User: The target is an HU family DNA-binding protein from Acidithiobacillus ferridurans, and the binder is a 63-residue minibinder.

Target sequence: MNKQELISIITKTTNLSTANADAAVRALTEVISTALTNGDTVTISGFGTFATNERAARTGRNPATGESIEIPAKKAISFKPSKTLREAINT

Starting design: SSSEAEKILFILYVAAIILAMDAGDKESVKENAKAMQEDLKNASPEIQENARKVVKIVEKELQ

This is the structural model for those sequences.
Amino acid sequence: MNKQELISIITKTTNLSTANADAAVRALTEVISTALTNGDTVTISGFGTFATNERAARTGRNPATGESIEIPAKKAISFKPSKTLREAINT
Amino acid sequence: SSSEAEKILFILYVAAIILAMDAGDKESVKENAKAMQEDLKNASPEIQENARKVVKIVEKELQ
């Protein structure tokens, strides 16, 4: 459902055929997903890094009852643009 | 600034969103979408419009 809509937006942005855009996005996300699952990062020199970031387990509080709630540790998927790429868009 | 750099940044953020959606990580989806909008807030009208479309798709997925 939503993956196809995102691919369609990329197709319009890149001026690729729909079939080529779909194949490229699927290959890119699959390679990145495999690397991240293995604990690696994916760095694209000059563009940025795909990584998992750890969020520590923490204790929250239910404001209505005052009870402590456990929020488990979690790995979050992120893309962090390189300084070079950010500078290219901010001039 | 280069419009191609804006397109590349947009595409890379969308890839991160797709990866987070495939992992079922709704918090990462929200965070990457927010970061995308922040980094592209001064981008061309075309890229800003496409970023808004992505955010609407993401919001439906998170409902």
């Amino acid at each position: 459902m939503n993956k196809q809509e995102l691919i369609s937006i990329i197709t319009k942005t890149t001026n690729l055929s729909t079939a080529n855009a779909d194949a490229a996005v699927r290959a890119l996300t699959e390679v990145i997903s495999t690397a991240l699952t293995n604990g690696d990062t994916v760095t694209i020199s000059g563009f940025g890094t795909f990584a998992t970031n750890e969020r520590a387990a923490r204790t929250g509080r239910n404001p209505a009852t005052g009870e402590s709630i456990e929020i488990p540790a979690k790995k979050a998927i992120s893309f962090k643009p390189s300084k070079t790429l950010r500078e290219a868009i901010n001039t | 600034s280069s419009s191609e750099a804006e397109k590349i940044l947009f595409i890379l953020y969308v890839a991160a969103i797709i990866l987070a959606m495939d992992a079922g990580d709704k918090e990462s989806v929200k965070e990457n979408a927010k970061a995308m909008q922040e980094d592209l807030k001064n981008a061309s009208p075309e890229i800003q419009e496409n970023a808004r479309k992505v955010v609407k798709i993401v919001e439906k997925e998170l409902q």

How does this design sit on the target?

Expert: Every structure and binding effect here is predicted; no binder has been made or tested.

The binder has three helices. The first lays Leu9, Leu12, Tyr13 and Leu19 across a hydrophobic target surface that includes Phe50, Ile77, Phe79 and Pro81. In the second, Ser28 and Asn32 hydrogen-bond to the backbone of a target strand. The third rests along the target's first helix. Binder Asp22, Asp25, Glu31 and Asp39 form salt bridges with target Lys3, Lys74, Arg55 and Arg86, respectively.

User: Call the best design so far the template. Is the A5M/A23D/D25Y mutant a poorer binder than the template?

Expert: No, it is predicted to be equivalent, so the template stays. Binder Met5 adds contact with target Leu85, and Asp23 settles against target Ile77. In the binder's loop, Tyr25 trades the salt bridge for packing along target Lys74, Lys75 and Ala76. Gains and losses may cancel.

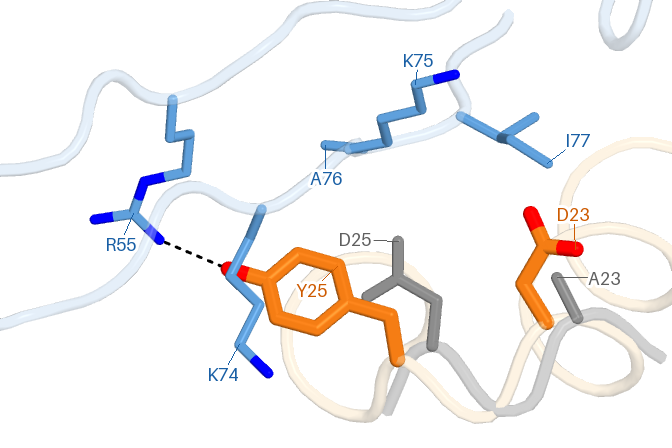
D25Y and A23D beside target Lys74 through Ile77, with old side chains gray, new ones orange and target residues blue. Here and below, any dashes link polar atoms that lie close in one sampled model; the text counts only contacts that most of the models share.

User: Evaluate the effect of K7T/A16I/D22Q on affinity.

Expert: Predicted affinity decreases. In the template, these positions meet target Thr13, Phe50 and Lys3. The mutant cannot be placed reliably, so crowding by the larger isoleucine and loss of the salt bridge are only possible causes.

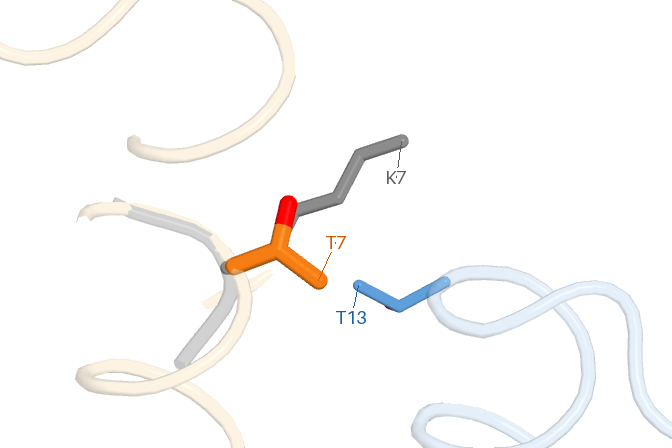
K7T near target Thr13, overlaid on the template's pose.

User: Is D39E likely to hurt the interaction?

Expert: No, the modelled interaction stays about the same. The longer glutamate lies against target Pro81 and Arg86 in place of the salt bridge, for no net benefit.

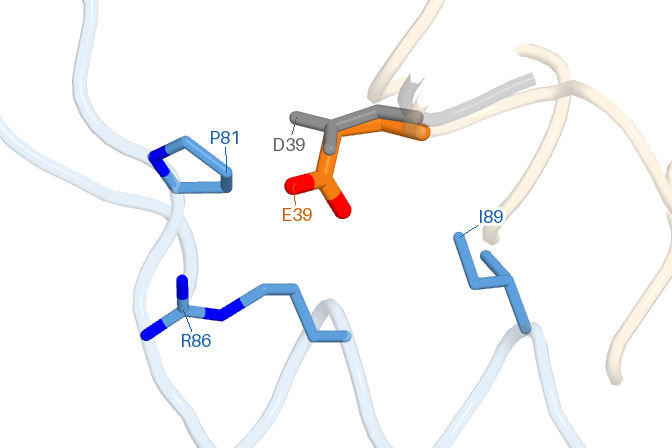
D39E beside target Pro81, Arg86 and Ile89.

User: Would D39E/I57V hurt the binder's grip?

Expert: No, binding is expected to hold steady. Here binder Glu39 keeps the salt bridge to target Arg86. The smaller Val57 still reaches target Asn2, Glu5 and Leu6, which suggests some freedom in size. Neither replacement is kept.

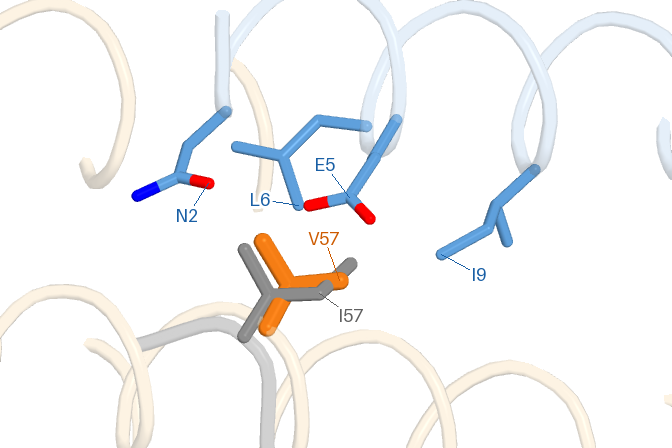
I57V beside target Asn2, Glu5, Leu6 and Ile9.

User: Evaluate E6Y/A23M: better binder, worse binder, or equivalent?

Expert: A worse binder, by prediction. The template's Glu6 rests on target Ile89, and its Ala23 just grazes target Ile77. Both replacements add bulk that may fit poorly, but there is no dependable model of the complex to show it.

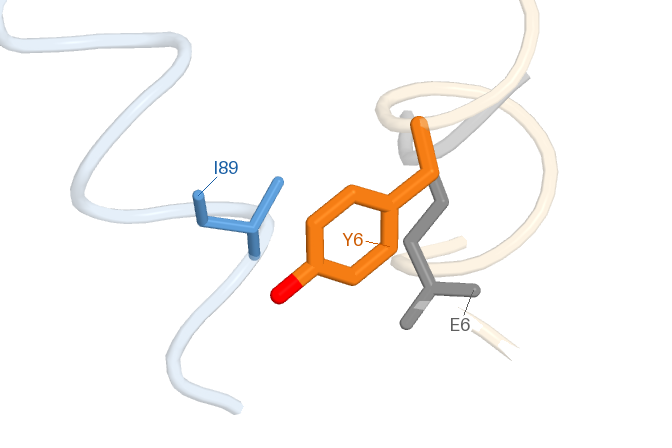
E6Y beside target Ile89.

User: Choose one label for Y13I/D25V/D39E: beneficial, detrimental, or neutral.

Expert: Detrimental to predicted binding. How this mutant docks is uncertain. It removes the binder ring lying on target Phe79 and Pro81, and the charge paired with target Lys74. Since D39E alone is neutral, suspicion falls on the other two replacements.

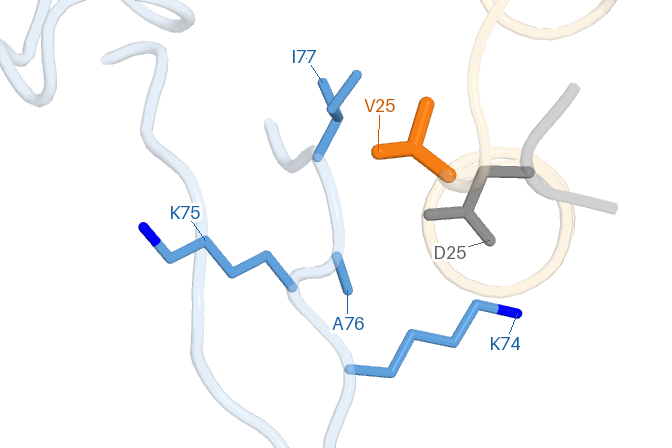
D25V near target Lys74 through Ile77, overlaid on the template's pose.

User: Is L12I/D22E a poorer binder than the template?

Expert: Yes, it is computed to be poorer. Binder Leu12 normally sits against target Phe50 and Phe79, and Asp22 pairs with target Lys3. Moving a branch or lengthening an acid could upset either fit, though no trustworthy bound structure emerges to say which.

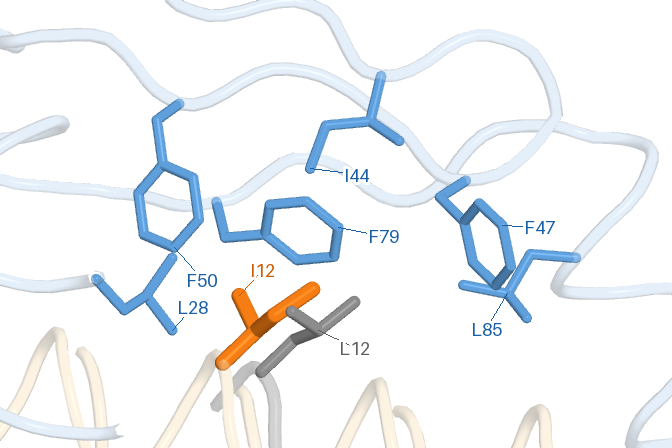
L12I among target Phe47, Phe50 and Phe79.

User: What does A15T/D25Y/D39Y do to affinity?

Expert: Predicted affinity increases greatly, and this mutant becomes the template. Binder Thr15 keeps alanine's contact with target Phe50. Both tyrosines exchange salt bridges for broader packing: Tyr25 on target Lys75, Ala76 and Ile77, and Tyr39 on target Pro81, Arg86 and Ile89. Binder Tyr13 also takes over from Asn32 in hydrogen-bonding to the backbone of target Phe79.

The rings plausibly bury more surface than the aspartates, but the credit cannot be divided. D25Y also appears in the neutral first mutant, so its companions seem to matter.

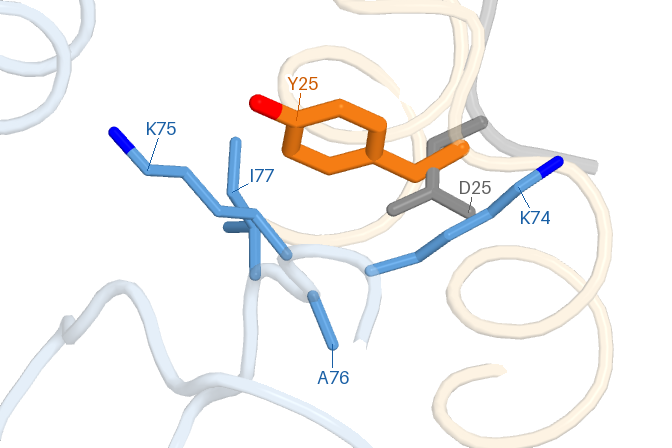
D25Y beside target Lys74, Lys75, Ala76 and Ile77.

User: Is S28I likely to harm the interaction?

Expert: Yes, it is predicted to harm it severely, leaving no convincing bound arrangement. Binder Ser28 sits against target Ala76 and hydrogen-bonds to the backbone of target Ile77. Isoleucine has no hydroxyl and is probably too bulky so close to the strand.

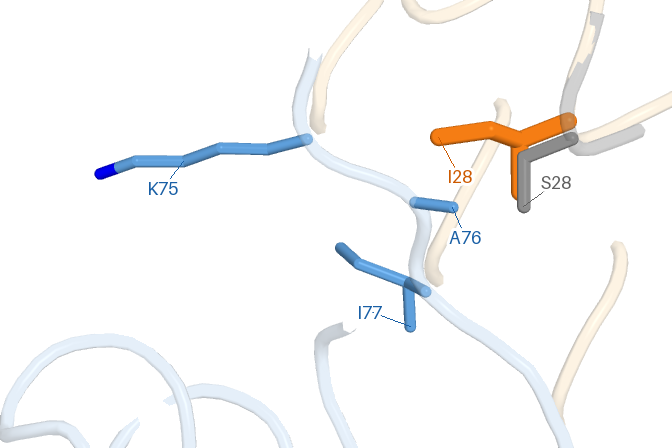
S28I beside target Lys75, Ala76 and Ile77.

User: Would I18W/L19Y/E31N loosen the binder's grip?

Expert: Yes, modelled binding weakens sharply. The template's Ile18 and Leu19 fit against the target's helices around Thr29, while its Glu31 only brushes target Arg55. Two large aromatics may overfill that space, but the mutant's placement is too uncertain to confirm this.

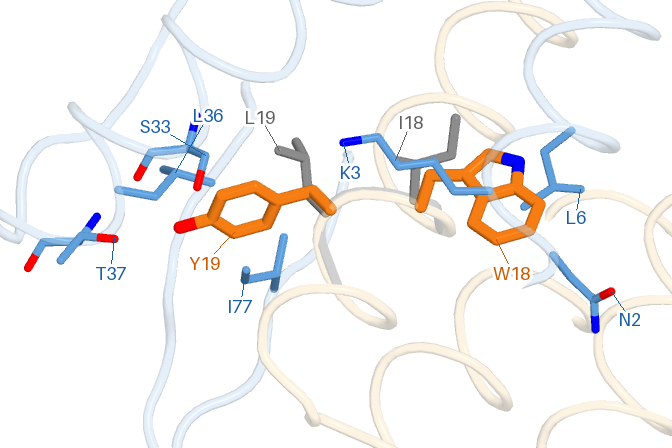
L19Y and I18W near target Lys3, Leu6, Ser33 and Ile77, overlaid on the template's pose.

User: Is F10L/L12Y better, worse, or equivalent?

Expert: Equivalent in the predictions, and it is not kept. Binder Leu10 nearly loses phenylalanine's contacts with target Ile9 and Thr13. Binder Tyr12 retains target Phe50 and Phe79 and adds Ile44 and Phe47. That patch evidently has room for a ring, whose gain may offset the loss.

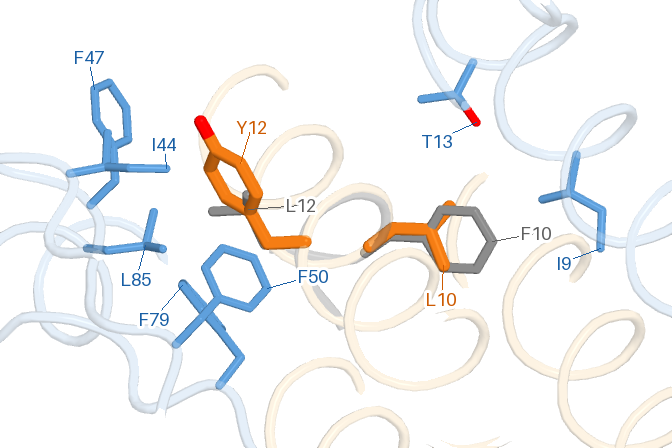
L12Y and F10L with target Ile9, Thr13, Ile44, Phe47, Phe50 and Phe79.

User: Label I8V/L19W/N32F: beneficial, detrimental, or neutral.

Expert: Detrimental, as modelled. Binder Trp19 reaches target Leu36 and hydrogen-bonds to Ser33 but leaves Phe50. Binder Phe32 gains packing at the cost of the hydrogen bond to target Ile77, and the shorter Val8 lets go of target Phe47 and Leu85. Binder Leu12 also slips off target Phe50, so the new bulk may disturb the existing fit.

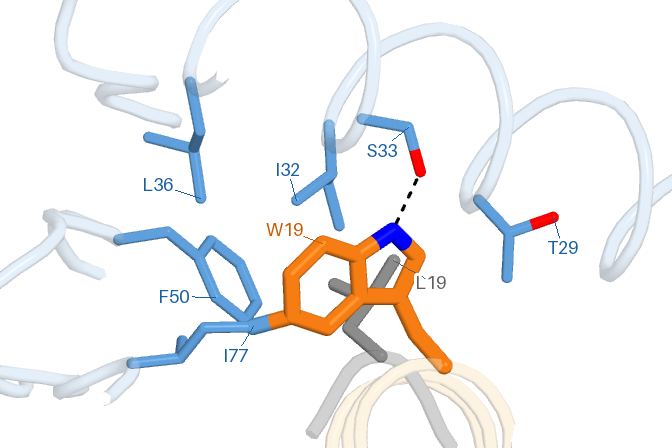
L19W among target Thr29, Ile32, Ser33, Leu36, Phe50 and Ile77.

User: Is T15L a poorer binder than the template?

Expert: No, it is predicted to bind better, and it becomes the template. Binder Leu15 holds on to target Phe50 and extends to Val25. A longer, fully nonpolar side chain probably fills this hydrophobic space better than threonine.

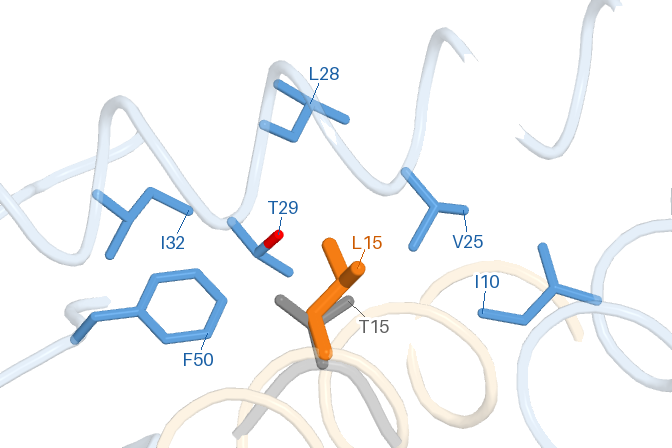
T15L among target Val25, Leu28 and Phe50.

User: Evaluate the effect of N50R/K53E on affinity.

Expert: Computed affinity increases, and both replacements join the template. Both positions keep touching target Ile9, and binder Glu53 now forms a salt bridge with target Lys12. Binder Arg50 also leans on that lysine despite their like charges. The charge reversal is a plausible source of the gain, though neither replacement is examined alone.

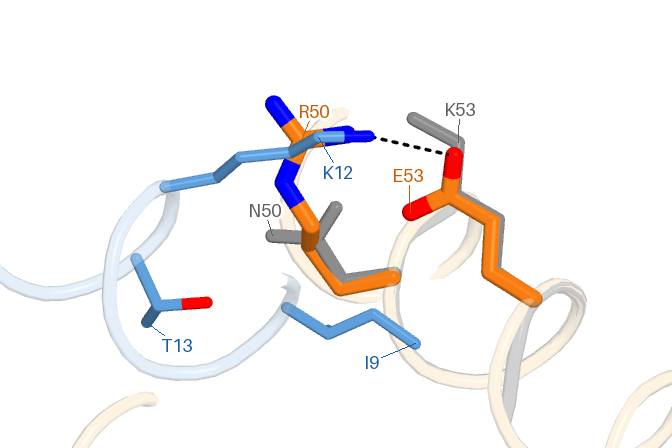
N50R and K53E beside target Ile9, Lys12 and Thr13.

User: Is E31D/A51V likely to hurt the interaction?

Expert: No, it is expected to stay about the same, and the template stands. The shorter binder Asp31 loses the salt bridge to target Arg55, suggesting that this pair adds little. Binder position 51 has no lasting target contact with either side chain.

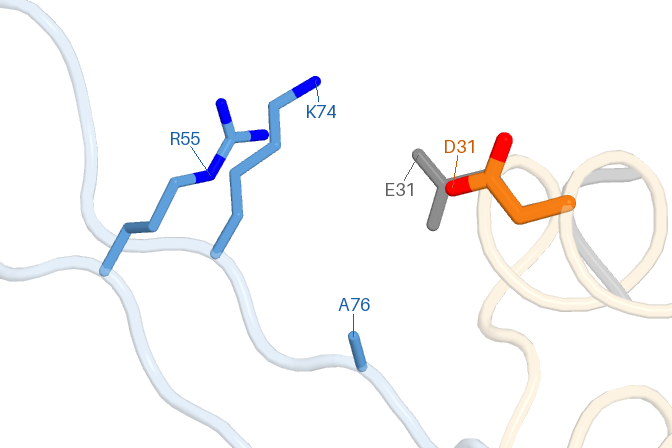
E31D near target Arg55, Lys74 and Ala76.

User: Would L19I weaken the grip?

Expert: No, predicted binding holds steady, and the template keeps leucine. Binder Ile19 retains target Thr29, Ile32 and Ile77 while losing Ser33 and Phe50. A similarly sized aliphatic side chain seems to suffice.

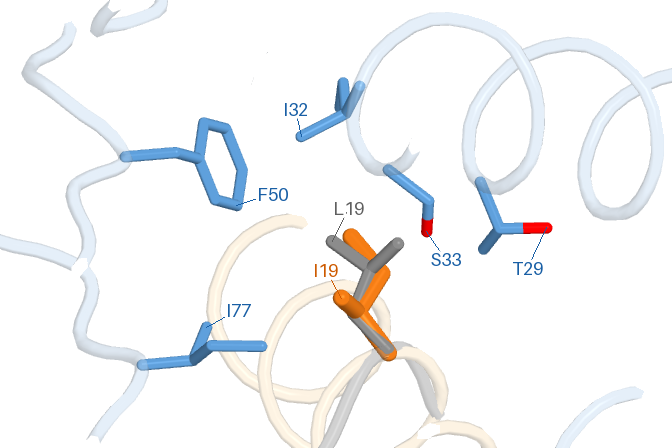
L19I among target Thr29, Ile32, Ser33, Phe50 and Ile77.

User: Evaluate I8A/L9F: better, worse, or equivalent?

Expert: Worse, according to the prediction. Binder Ala8 still touches target Phe47 but no longer Leu85. Binder Phe9 keeps leucine's partners and adds target Arg86. Lost packing at position 8 would fit the earlier mutant containing I8V, but neither mutant isolates that position.

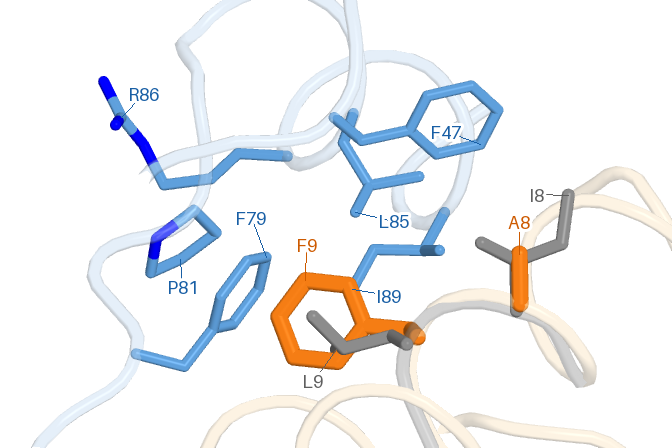
L9F and I8A with target Phe47, Pro81, Leu85, Arg86 and Ile89.

User: Is F10P/E27Q/R50Y beneficial, detrimental, or neutral?

Expert: Strongly detrimental to expected binding. In the template, Phe10 and Arg50 both meet target Ile9, and Glu27 lies against target Lys74. The mutant has no credible docked structure. Proline is a natural suspect, since it lacks the backbone NH needed within the binder's first helix.

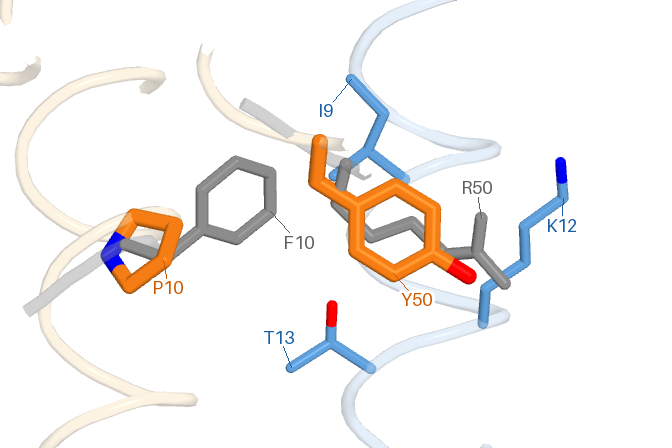
R50Y and F10P beside target Ile9, Lys12 and Thr13.

User: Is Y25D a poorer binder than the template?

Expert: Yes, it is predicted to be far poorer. Binder Tyr25 covers target Lys75, Ala76 and Ile77, whereas aspartate hardly reaches them and does not recover its original salt bridge to target Lys74. Binder Ser28 also loses contact with target Ala76. This single reversal shows that the tyrosine matters in this template, probably by holding the loop against the strand.

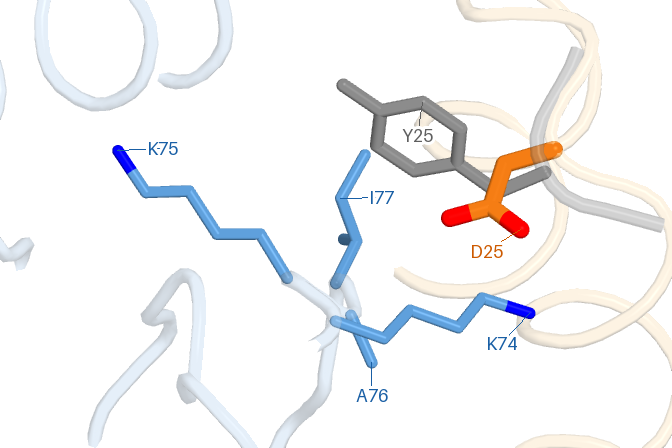
Y25D beside target Lys74, Lys75, Ala76 and Ile77.

User: Which design is best overall?

Expert: The one carrying A15L/D25Y/D39Y/N50R/K53E relative to the start. It is predicted to bind far better than the starting design, with a confidently modelled interface.

Final design: SSSEAEKILFILYVLAIILAMDAGYKESVKENAKAMQEYLKNASPEIQERAREVVKIVEKELQ

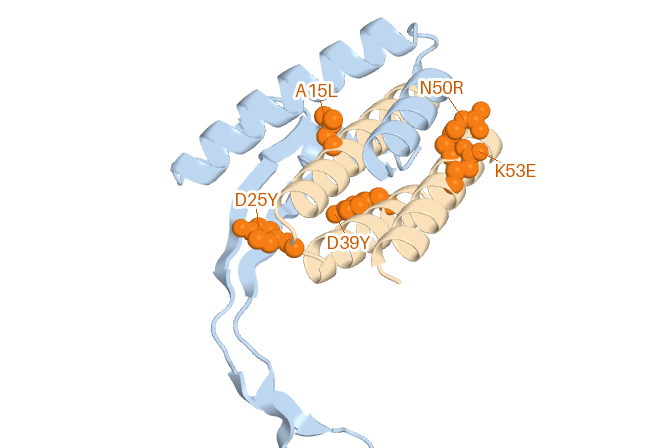
The whole final complex, with the target pale blue, the binder pale orange and side chains that differ from the start as orange spheres.

User: What does this target want from a binder?

Expert: The predictions favor well-fitted hydrophobic side chains on the binder's first helix: leucine at 15, reaching target Val25, Leu28 and Phe50; leucine or isoleucine at 19; leucine, or perhaps tyrosine, at 12; and probably isoleucine at 8.

Along the target strand around Ile77, they favor tyrosine at binder position 25 and a small, hydrogen-bonding serine at 28. Binder Tyr39 near target Pro81, and binder Arg50 with Glu53 near target Lys12, are supported only as parts of combined changes.

They argue against aspartate at binder position 25 and isoleucine at 28. Less directly, they also discourage proline in the first helix, trimming position 8, and large aromatics at 18 and 19.